A nanobody against thioredoxin, one replacement after another

A phenylalanine on a strand of thioredoxin, a small redox protein, offered its ring to the nanobody in this study. Around it lay a site built from that strand and neighboring helices, mixing aliphatic side chains with glutamines and charged residues. All structures and outcomes described here were predicted by computer, and none was checked by experiment.

Target sequence: MSTHEITLENFGATVEQDGIVLLDFWAGWCGPCRQFAPVFDKAAQAHPDITFGKIDTEAQQQLAGSLGIRSIPTLMAFRDGVLVFNQPGALPAAQFEQLIDAVEGLDMDEVRAEIAKSESDQASS

Starting nanobody: QVKLQESGGGLVQPGESLTLSCAVSVRISSILFMGWYRQAPGKQREMVASILGKKFLIYLDSVKGRFTVSRDNTKNTVKLQMNSLKPEDTAIYYCNAGRYRGGGVENYWGQGTQVTVSS

Computed backbone of the complex, before any changes:
């Protein structure tokens, strides 16, 4: 199973779909990105029910900028259109599988309820 | 202004234990991401132990079974219990917390606390 190239044009449709979408933000000059790429690619082969997308930050500077990407590699996870993980850095293969398992295990009703509570807490000052 | 304040770092002997604590200055969502990263000189920052959502723990393999991450949502604190410390655990440890804000996730980082395990 191959990974998908993500651009400004297809980003929205990709992340809004039901299920899990994992995004790897990378660039060719980035040594740690090259080390993470085989980990990401192998996970894509092992998880055909998950969408694995790669964003070349040199080719997609406007997209990366609008998403607040300040360092690479950066890994994002969406589940059912909700951003549930956004952290800089690569993960070793076993740790990445733990992340995938965690995202698969989330109760999205609980996630949405906690997001609503967090927004209420911030509004109440 | 959200601030993260780490405490509990120090110099220890191999095999000893430390508890790191991280206090968050404002309320944060408990369901996104909270945890600990570390960075040794000349190395990349790596995720050590983290909590996704309320109960999903994510550990670096080399610390699994020795380190335990936990949080107290009432006090908005995250703790890292580090047992059986080894010289390779020497690093600056950073607290990280993420909360949902305005359709995205804002990440907050502490200034770091040094953990040194003598060889």
């Amino acid at each position: 199973m191959s990974t998908h190239e993500i651009t400004l044009e297809n980003f929205g449709a990709t992340v809004e779909q039901d299920g899990i979408v994992l995004l790897d933000f990378w660039a060719g000059w980035c040594g740690p990105c090259r080390q993470f790429a085989p980990v990401f690619d192998k996970a894509a082969q092992a998880h055909p029910d998950i969408t694995f997308g790669k964003i070349d930050t040199e080719a997609q500077q406007q997209l990366a900028g609008s998403l607040g990407i300040r360092s690479i590699p950066t890994l994002m996870a969406f589940r059912d259109g909700v951003l549930v993980f956004n952290q800089p850095g690569a993960l070793p293969a076993a740790q990445f599988e733990q992340l995938i398992d965690a995202v698969e295990g989330l109760d999205m009703d609980e996630v949405r309820a906690e997001i609503a509570k967090s927004e209420s807490d911030q509004a109440s000052s | 202004q959200v601030k993260l304040q780490e405490s509990g770092g120090g110099l220890v002997q191999p095999g000893e234990s430390l508890t790191l604590s991280c206090a968050v200055s404002v309320r944060i969502s408990s369901i996104l991401f909270m945890g600990w990263y570390r960075q040794a000189p000349g190395k990349q920052r790596e995720m050590v132990a983290s909590i996704l959502g309320k109960k999903f723990l994510i550990y670096l393999d080399s610390v699994k079974g020795r380190f335990t991450v936990s949080r107290d949502n009432t006090k908005n604190t995250v703790k890292l219990q580090m047992n059986s410390l080894k010289p390779e655990d020497t690093a600056i440890y950073y607290c990280n917390a993420g909360r949902y804000r305005g359709g995205g996730v804002e990440n907050y980082w502490g200034q770091g606390t040094q953990v040194t395990v003598s060889s």

Numbering runs sequentially along each chain and follows no antibody scheme. Each mutant was made from, and compared with, the best design up to that point, called the working design. Replaced residues belong to the nanobody, and the residues they touched belong to the target.

1. The first mutant combined Arg27 to His in CDR1 with Gly53 to Val in CDR2. Arg27 had no steady contact, and Gly53 only grazed Leu106. Predicted binding was reduced. His27 also found no partner, while Val53 rested on Leu106 and Val111, and the nanobody's Leu52 lost touch with Val103. The valine may have displaced its loop, but this mutant could not separate the two replacements.

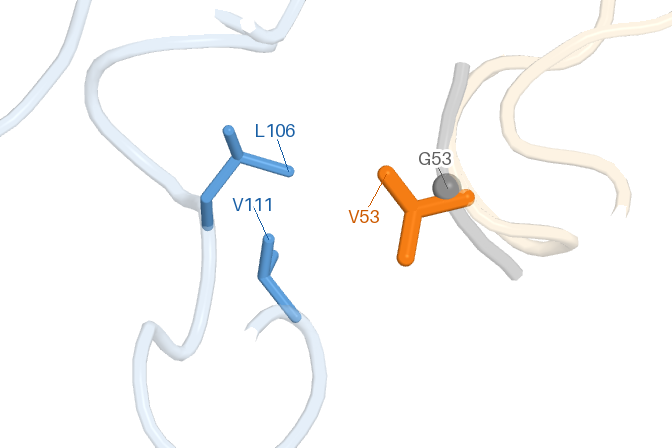
Gly53 to Val near the target's Leu106 and Val111, with the old residue in gray, the new in orange and target residues in blue. In every panel, a dashed line is a polar contact in that particular model; some don't hold up in repeat predictions, and the text doesn't count them.

2. Ile58 to Val shortened a CDR2 side chain that lay against Gln95, Gln98, Leu99 and Ala102 on a target helix. The modelled interaction became much weaker. No reliable binding arrangement emerged, so new contacts could not be assigned. Valine is just one carbon smaller, which suggested that isoleucine's full reach mattered here.

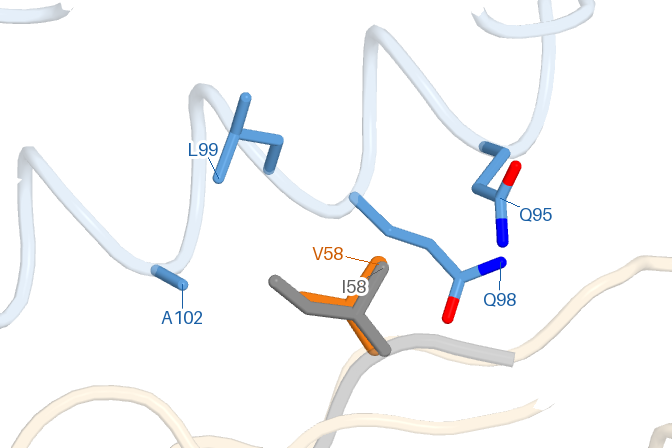
Ile58 to Val beside the target's Gln95, Gln98, Leu99 and Ala102.

3. Phe33 to Leu in CDR1 was paired with Leu52 to Ala in CDR2. Phe33 had touched Phe85 and Gln87 on the strand, and Leu52 had covered Ala102, Val103 and Leu106. The pair was predicted to be strongly deleterious, and the complex could not be modelled with confidence. Both replacements removed nonpolar surface, and either or both may have been responsible.

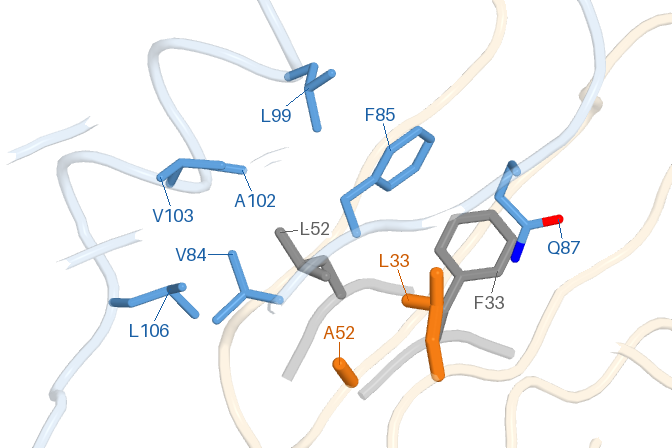
Phe33 to Leu and Leu52 to Ala, with target residues including Phe85, Gln87, Ala102, Val103 and Leu106.

4. Gly98 to Leu added a side chain at a CDR3 position with no steady contact. Predicted binding was greatly improved, and this mutant became the working design. Leu98 settled against Phe85, while the nanobody's Leu32 gained contact with Val84 and its Tyr100 with Val111. Covering the aromatic ring with a hydrophobic group probably outweighed the loss of hydrogen bonds to the target's Gln87 and Gln122.

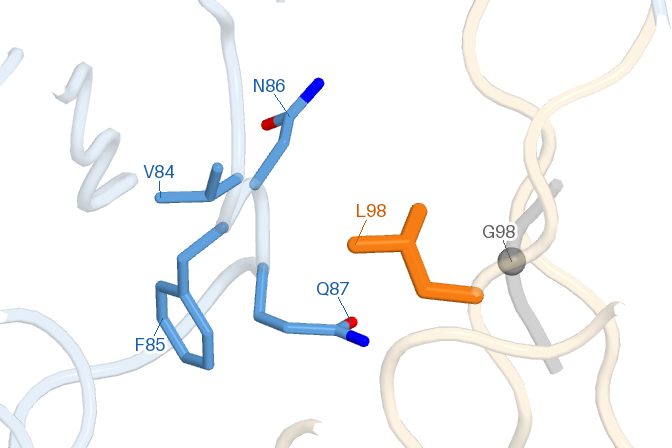
Gly98 to Leu beside the target strand from Val84 to Gln87.

5. Gly53 to Arg put a long, charged side chain where glycine had just brushed Leu106. The modelled interaction got weaker. Arg53 reached Leu106, Val111 and Glu114 but formed no salt bridge. The added contacts did not explain the decline; possibly the loop needed glycine's small size or backbone freedom.

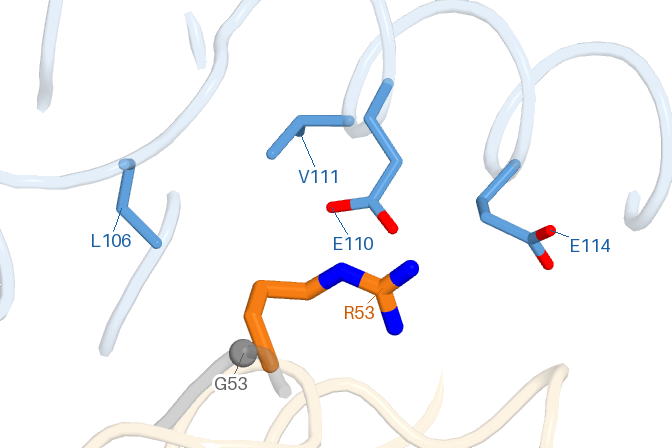
Gly53 to Arg among the target's Leu106, Glu110, Val111 and Glu114.

6. Tyr100 to Trp enlarged a CDR3 ring that lay on Val111 and Ile115, at a position whose backbone hydrogen-bonded to Ser118. Predicted binding was reduced. Trp100 kept Ile115 but traded Val111 for Val82, and its backbone bond moved to Gln122. The larger ring apparently could not sit where tyrosine had.

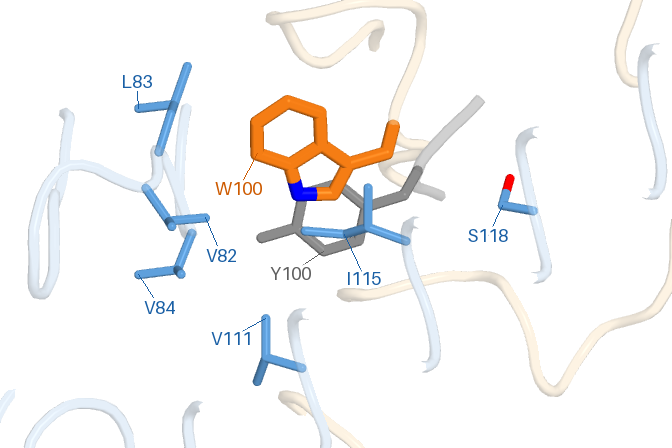
Tyr100 to Trp near the target's Val82, Val111, Ile115 and Ser118.

7. Leu52 to Gln introduced an amide where leucine had contacted Ala102, Val103 and Leu106. The replacement was predicted to be neutral and was not retained. Gln52 still touched Leu106 and hydrogen-bonded to the backbone of Ala102, while the nanobody's Lys54 lost a salt bridge to Glu110. Gains and losses seemed to balance.

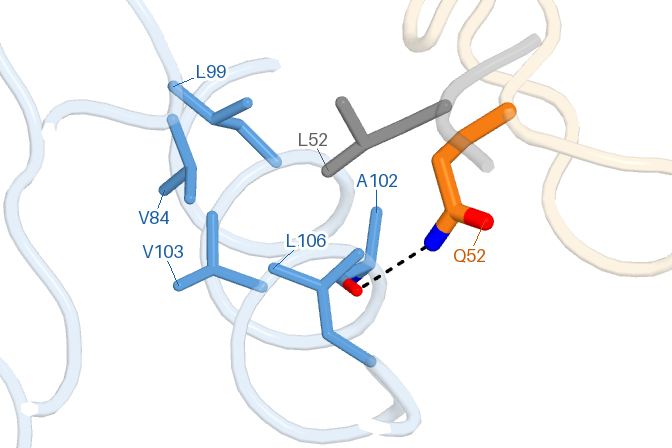
Leu52 to Gln facing the target's Ala102, Val103 and Leu106.

8. Gly53 to Val was next made alone, at the glycine that skimmed Leu106. It was predicted to be deleterious. Val53 again met Leu106 and Val111, but the nanobody lost the contacts of its Leu52 with Val103 and its Tyr100 with Val111, along with the salt bridge to Glu110. As with arginine, a side chain here seemed to cost more than its contacts returned.

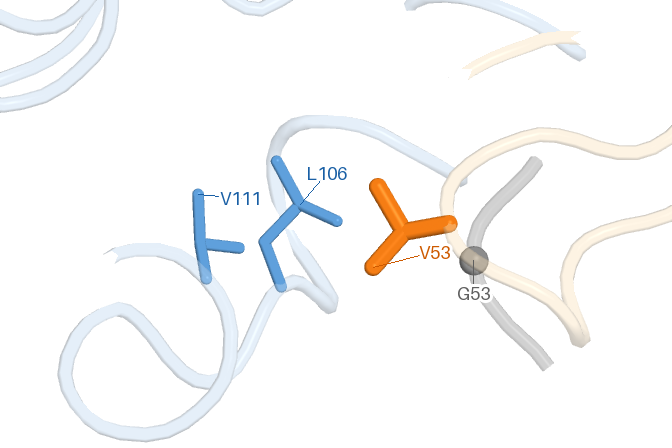
Gly53 to Val with the target's Leu106 and Val111.

9. Gly102 to Tyr placed a ring at a CDR3 position in only glancing contact with Ile115, Glu119 and Gln122. Predicted binding was essentially unchanged, and the working design stood. Tyr102 leaned on Gln122, a polar partner that probably offered little reward for hydrophobic burial.

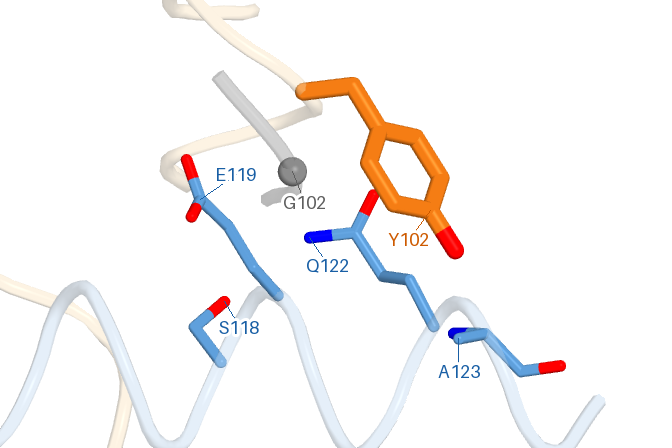
Gly102 to Tyr near the target's Ser118, Glu119, Gln122 and Ala123.

10. Arg101 to Ser and Gly102 to Arg together moved an arginine one step along CDR3. Arg101 had lain against Gln122 and hydrogen-bonded to it, whereas Gly102 had hardly met the target. The modelled interaction got stronger, and both replacements entered the working design. Ser101 made only faint contact with Ile115 and Ser118, while Arg102 lay on Glu119. A positive charge near this glutamate may have helped, although no salt bridge appeared and neither replacement was tested alone.

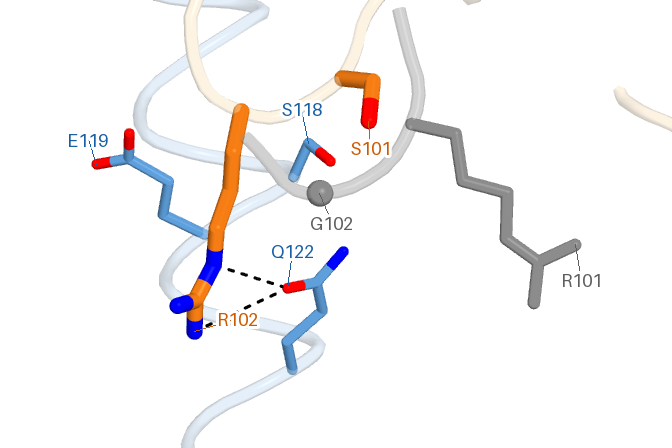
Arg101 to Ser and Gly102 to Arg beside the target's Ser118, Glu119 and Gln122.

11. Ile58 to Val was repeated in the new background, where isoleucine still met Gln95, Gln98, Leu99 and Ala102. Predicted binding was sharply reduced, again without a dependable model of the complex. The changes in CDR3 had evidently not relieved the need for a close fit on this helix.

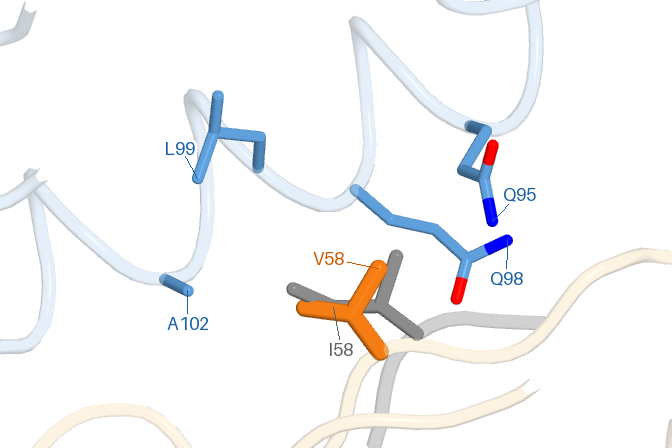
Ile58 to Val against the target helix bearing Gln95, Gln98, Leu99 and Ala102.

12. Phe56 to Tyr added a hydroxyl to a CDR2 ring resting on Ala102 and Gly105. The modelled interaction stayed about as strong, and phenylalanine was kept. Tyr56 preserved both contacts and hydrogen-bonded to the backbone of Gly105. That bond may merely have replaced one with water.

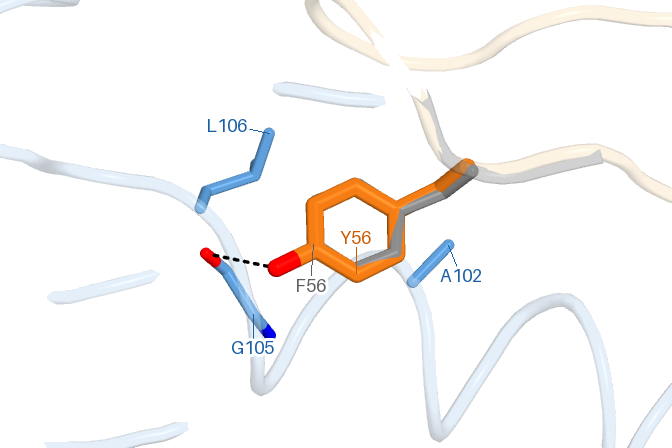
Phe56 to Tyr by the target's Ala102, Gly105 and Leu106.

13. Leu32 to His put a polar ring in CDR1 where leucine had pressed on Val84. This was predicted to be highly deleterious. His32 still touched Val84 and gained a hydrogen bond to its backbone, while the nanobody's Trp109 lost contact with Pro88. Burying polar atoms beside a valine probably cost more than the bond repaid.

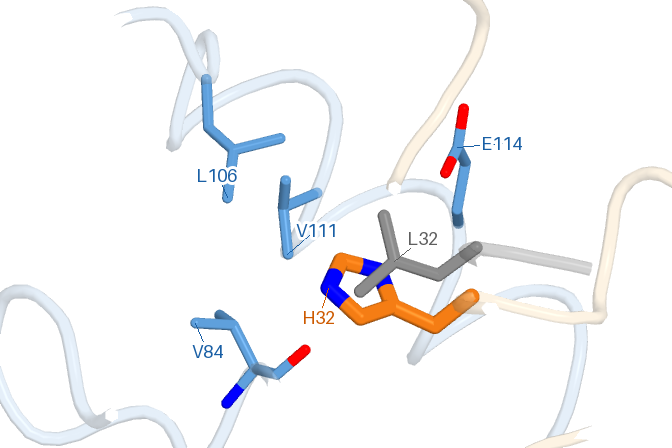
Leu32 to His with the target's Val84, Leu106, Val111 and Glu114.

14. Val105 to Leu lengthened a CDR3 residue that touched Leu83 and Val84 and shared a backbone hydrogen bond with Leu83. Predicted binding was improved, making this the working design. Leu105 no longer made that bond but extended its contacts to Phe85, and the nanobody's Tyr100 now hydrogen-bonded to the backbone of Leu83. Fuller coverage of the hydrophobic strand was the likely benefit.

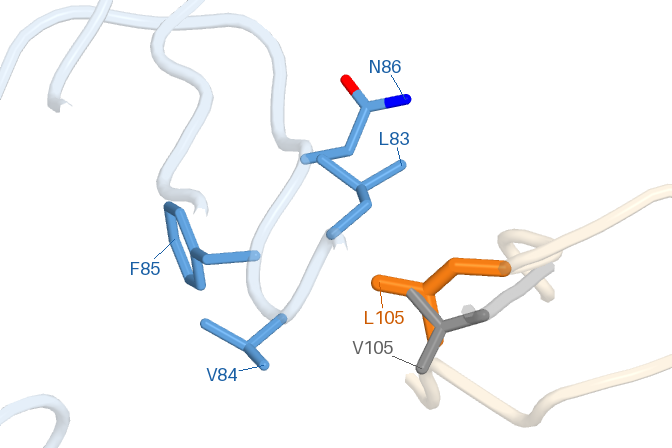
Val105 to Leu along the target strand from Leu83 to Asn86.

15. Tyr100 to Arg removed the ring that lay on Val111 and Ile115 and the side chain's bond to the backbone of Leu83. The modelled interaction weakened. Arg100 held only Ile115. Like tryptophan, it lost Val111, suggesting that tyrosine's shape suited this nonpolar patch.

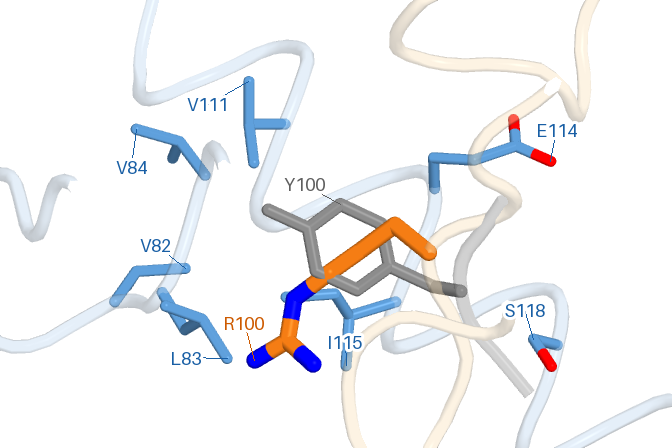
Tyr100 to Arg with target residues including Leu83, Val111 and Ile115.

16. Leu32 to Asn set a small amide in place of the leucine on Val84. Predicted binding was reduced. Asn32 hydrogen-bonded to the backbone of Val84 but gave up the nonpolar contact, and the nanobody's Tyr100 lost its bond to Leu83. As with histidine, a polar bond seemed a poor substitute for leucine's hydrophobic fit.

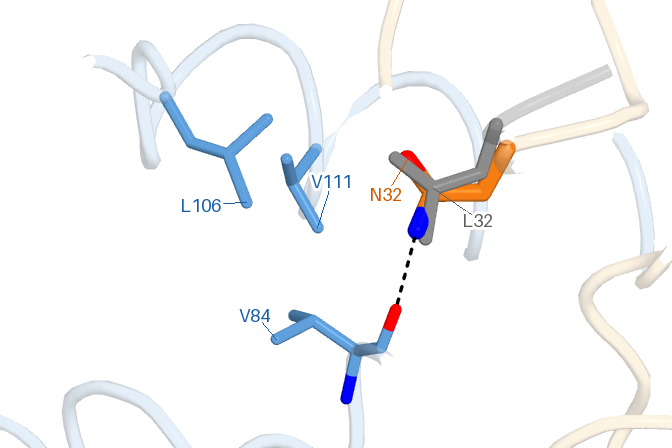
Leu32 to Asn near the target's Val84, Leu106 and Val111.

The best design overall was mutant 14, which carried Gly98 to Leu, Arg101 to Ser, Gly102 to Arg and Val105 to Leu, all in CDR3. Its interface was modelled with confidence, and its predicted binding was greatly improved over the start.

Final nanobody: QVKLQESGGGLVQPGESLTLSCAVSVRISSILFMGWYRQAPGKQREMVASILGKKFLIYLDSVKGRFTVSRDNTKNTVKLQMNSLKPEDTAIYYCNALRYSRGGLENYWGQGTQVTVSS

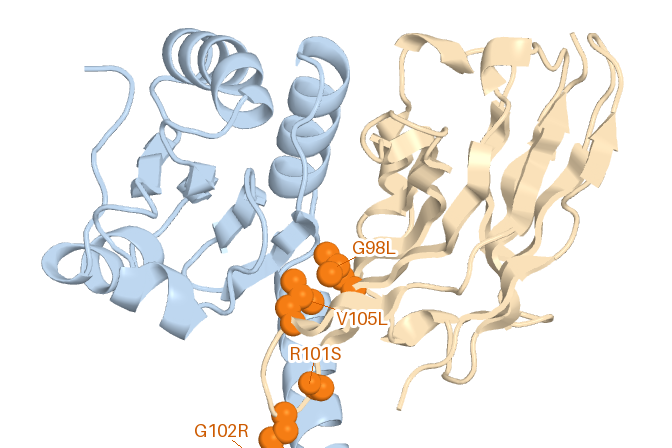
The final complex, with the target in pale blue, the nanobody in pale orange and side chains that differ from the start as orange spheres.

The predictions favored hydrophobic cover for the target strand from Leu83 to Phe85, supplied by the nanobody's Leu32, Phe33, Leu98 and Leu105, with its Asn96 and Asn107 hydrogen-bonding to Gln87. On the target helices, they favored the nanobody's Ile58 against Leu99 and its neighbors, Tyr100 over Val111 and Ile115, and Ser101 with Arg102 near Glu119 and Gln122. Nanobody position 52 accepted leucine or glutamine, and position 56 either phenylalanine or tyrosine. They disfavored shortening Ile58, shrinking Phe33 and Leu52 together, adding bulk at Gly53, exchanging Tyr100 for tryptophan or arginine, and making Leu32 polar, even in return for a hydrogen bond.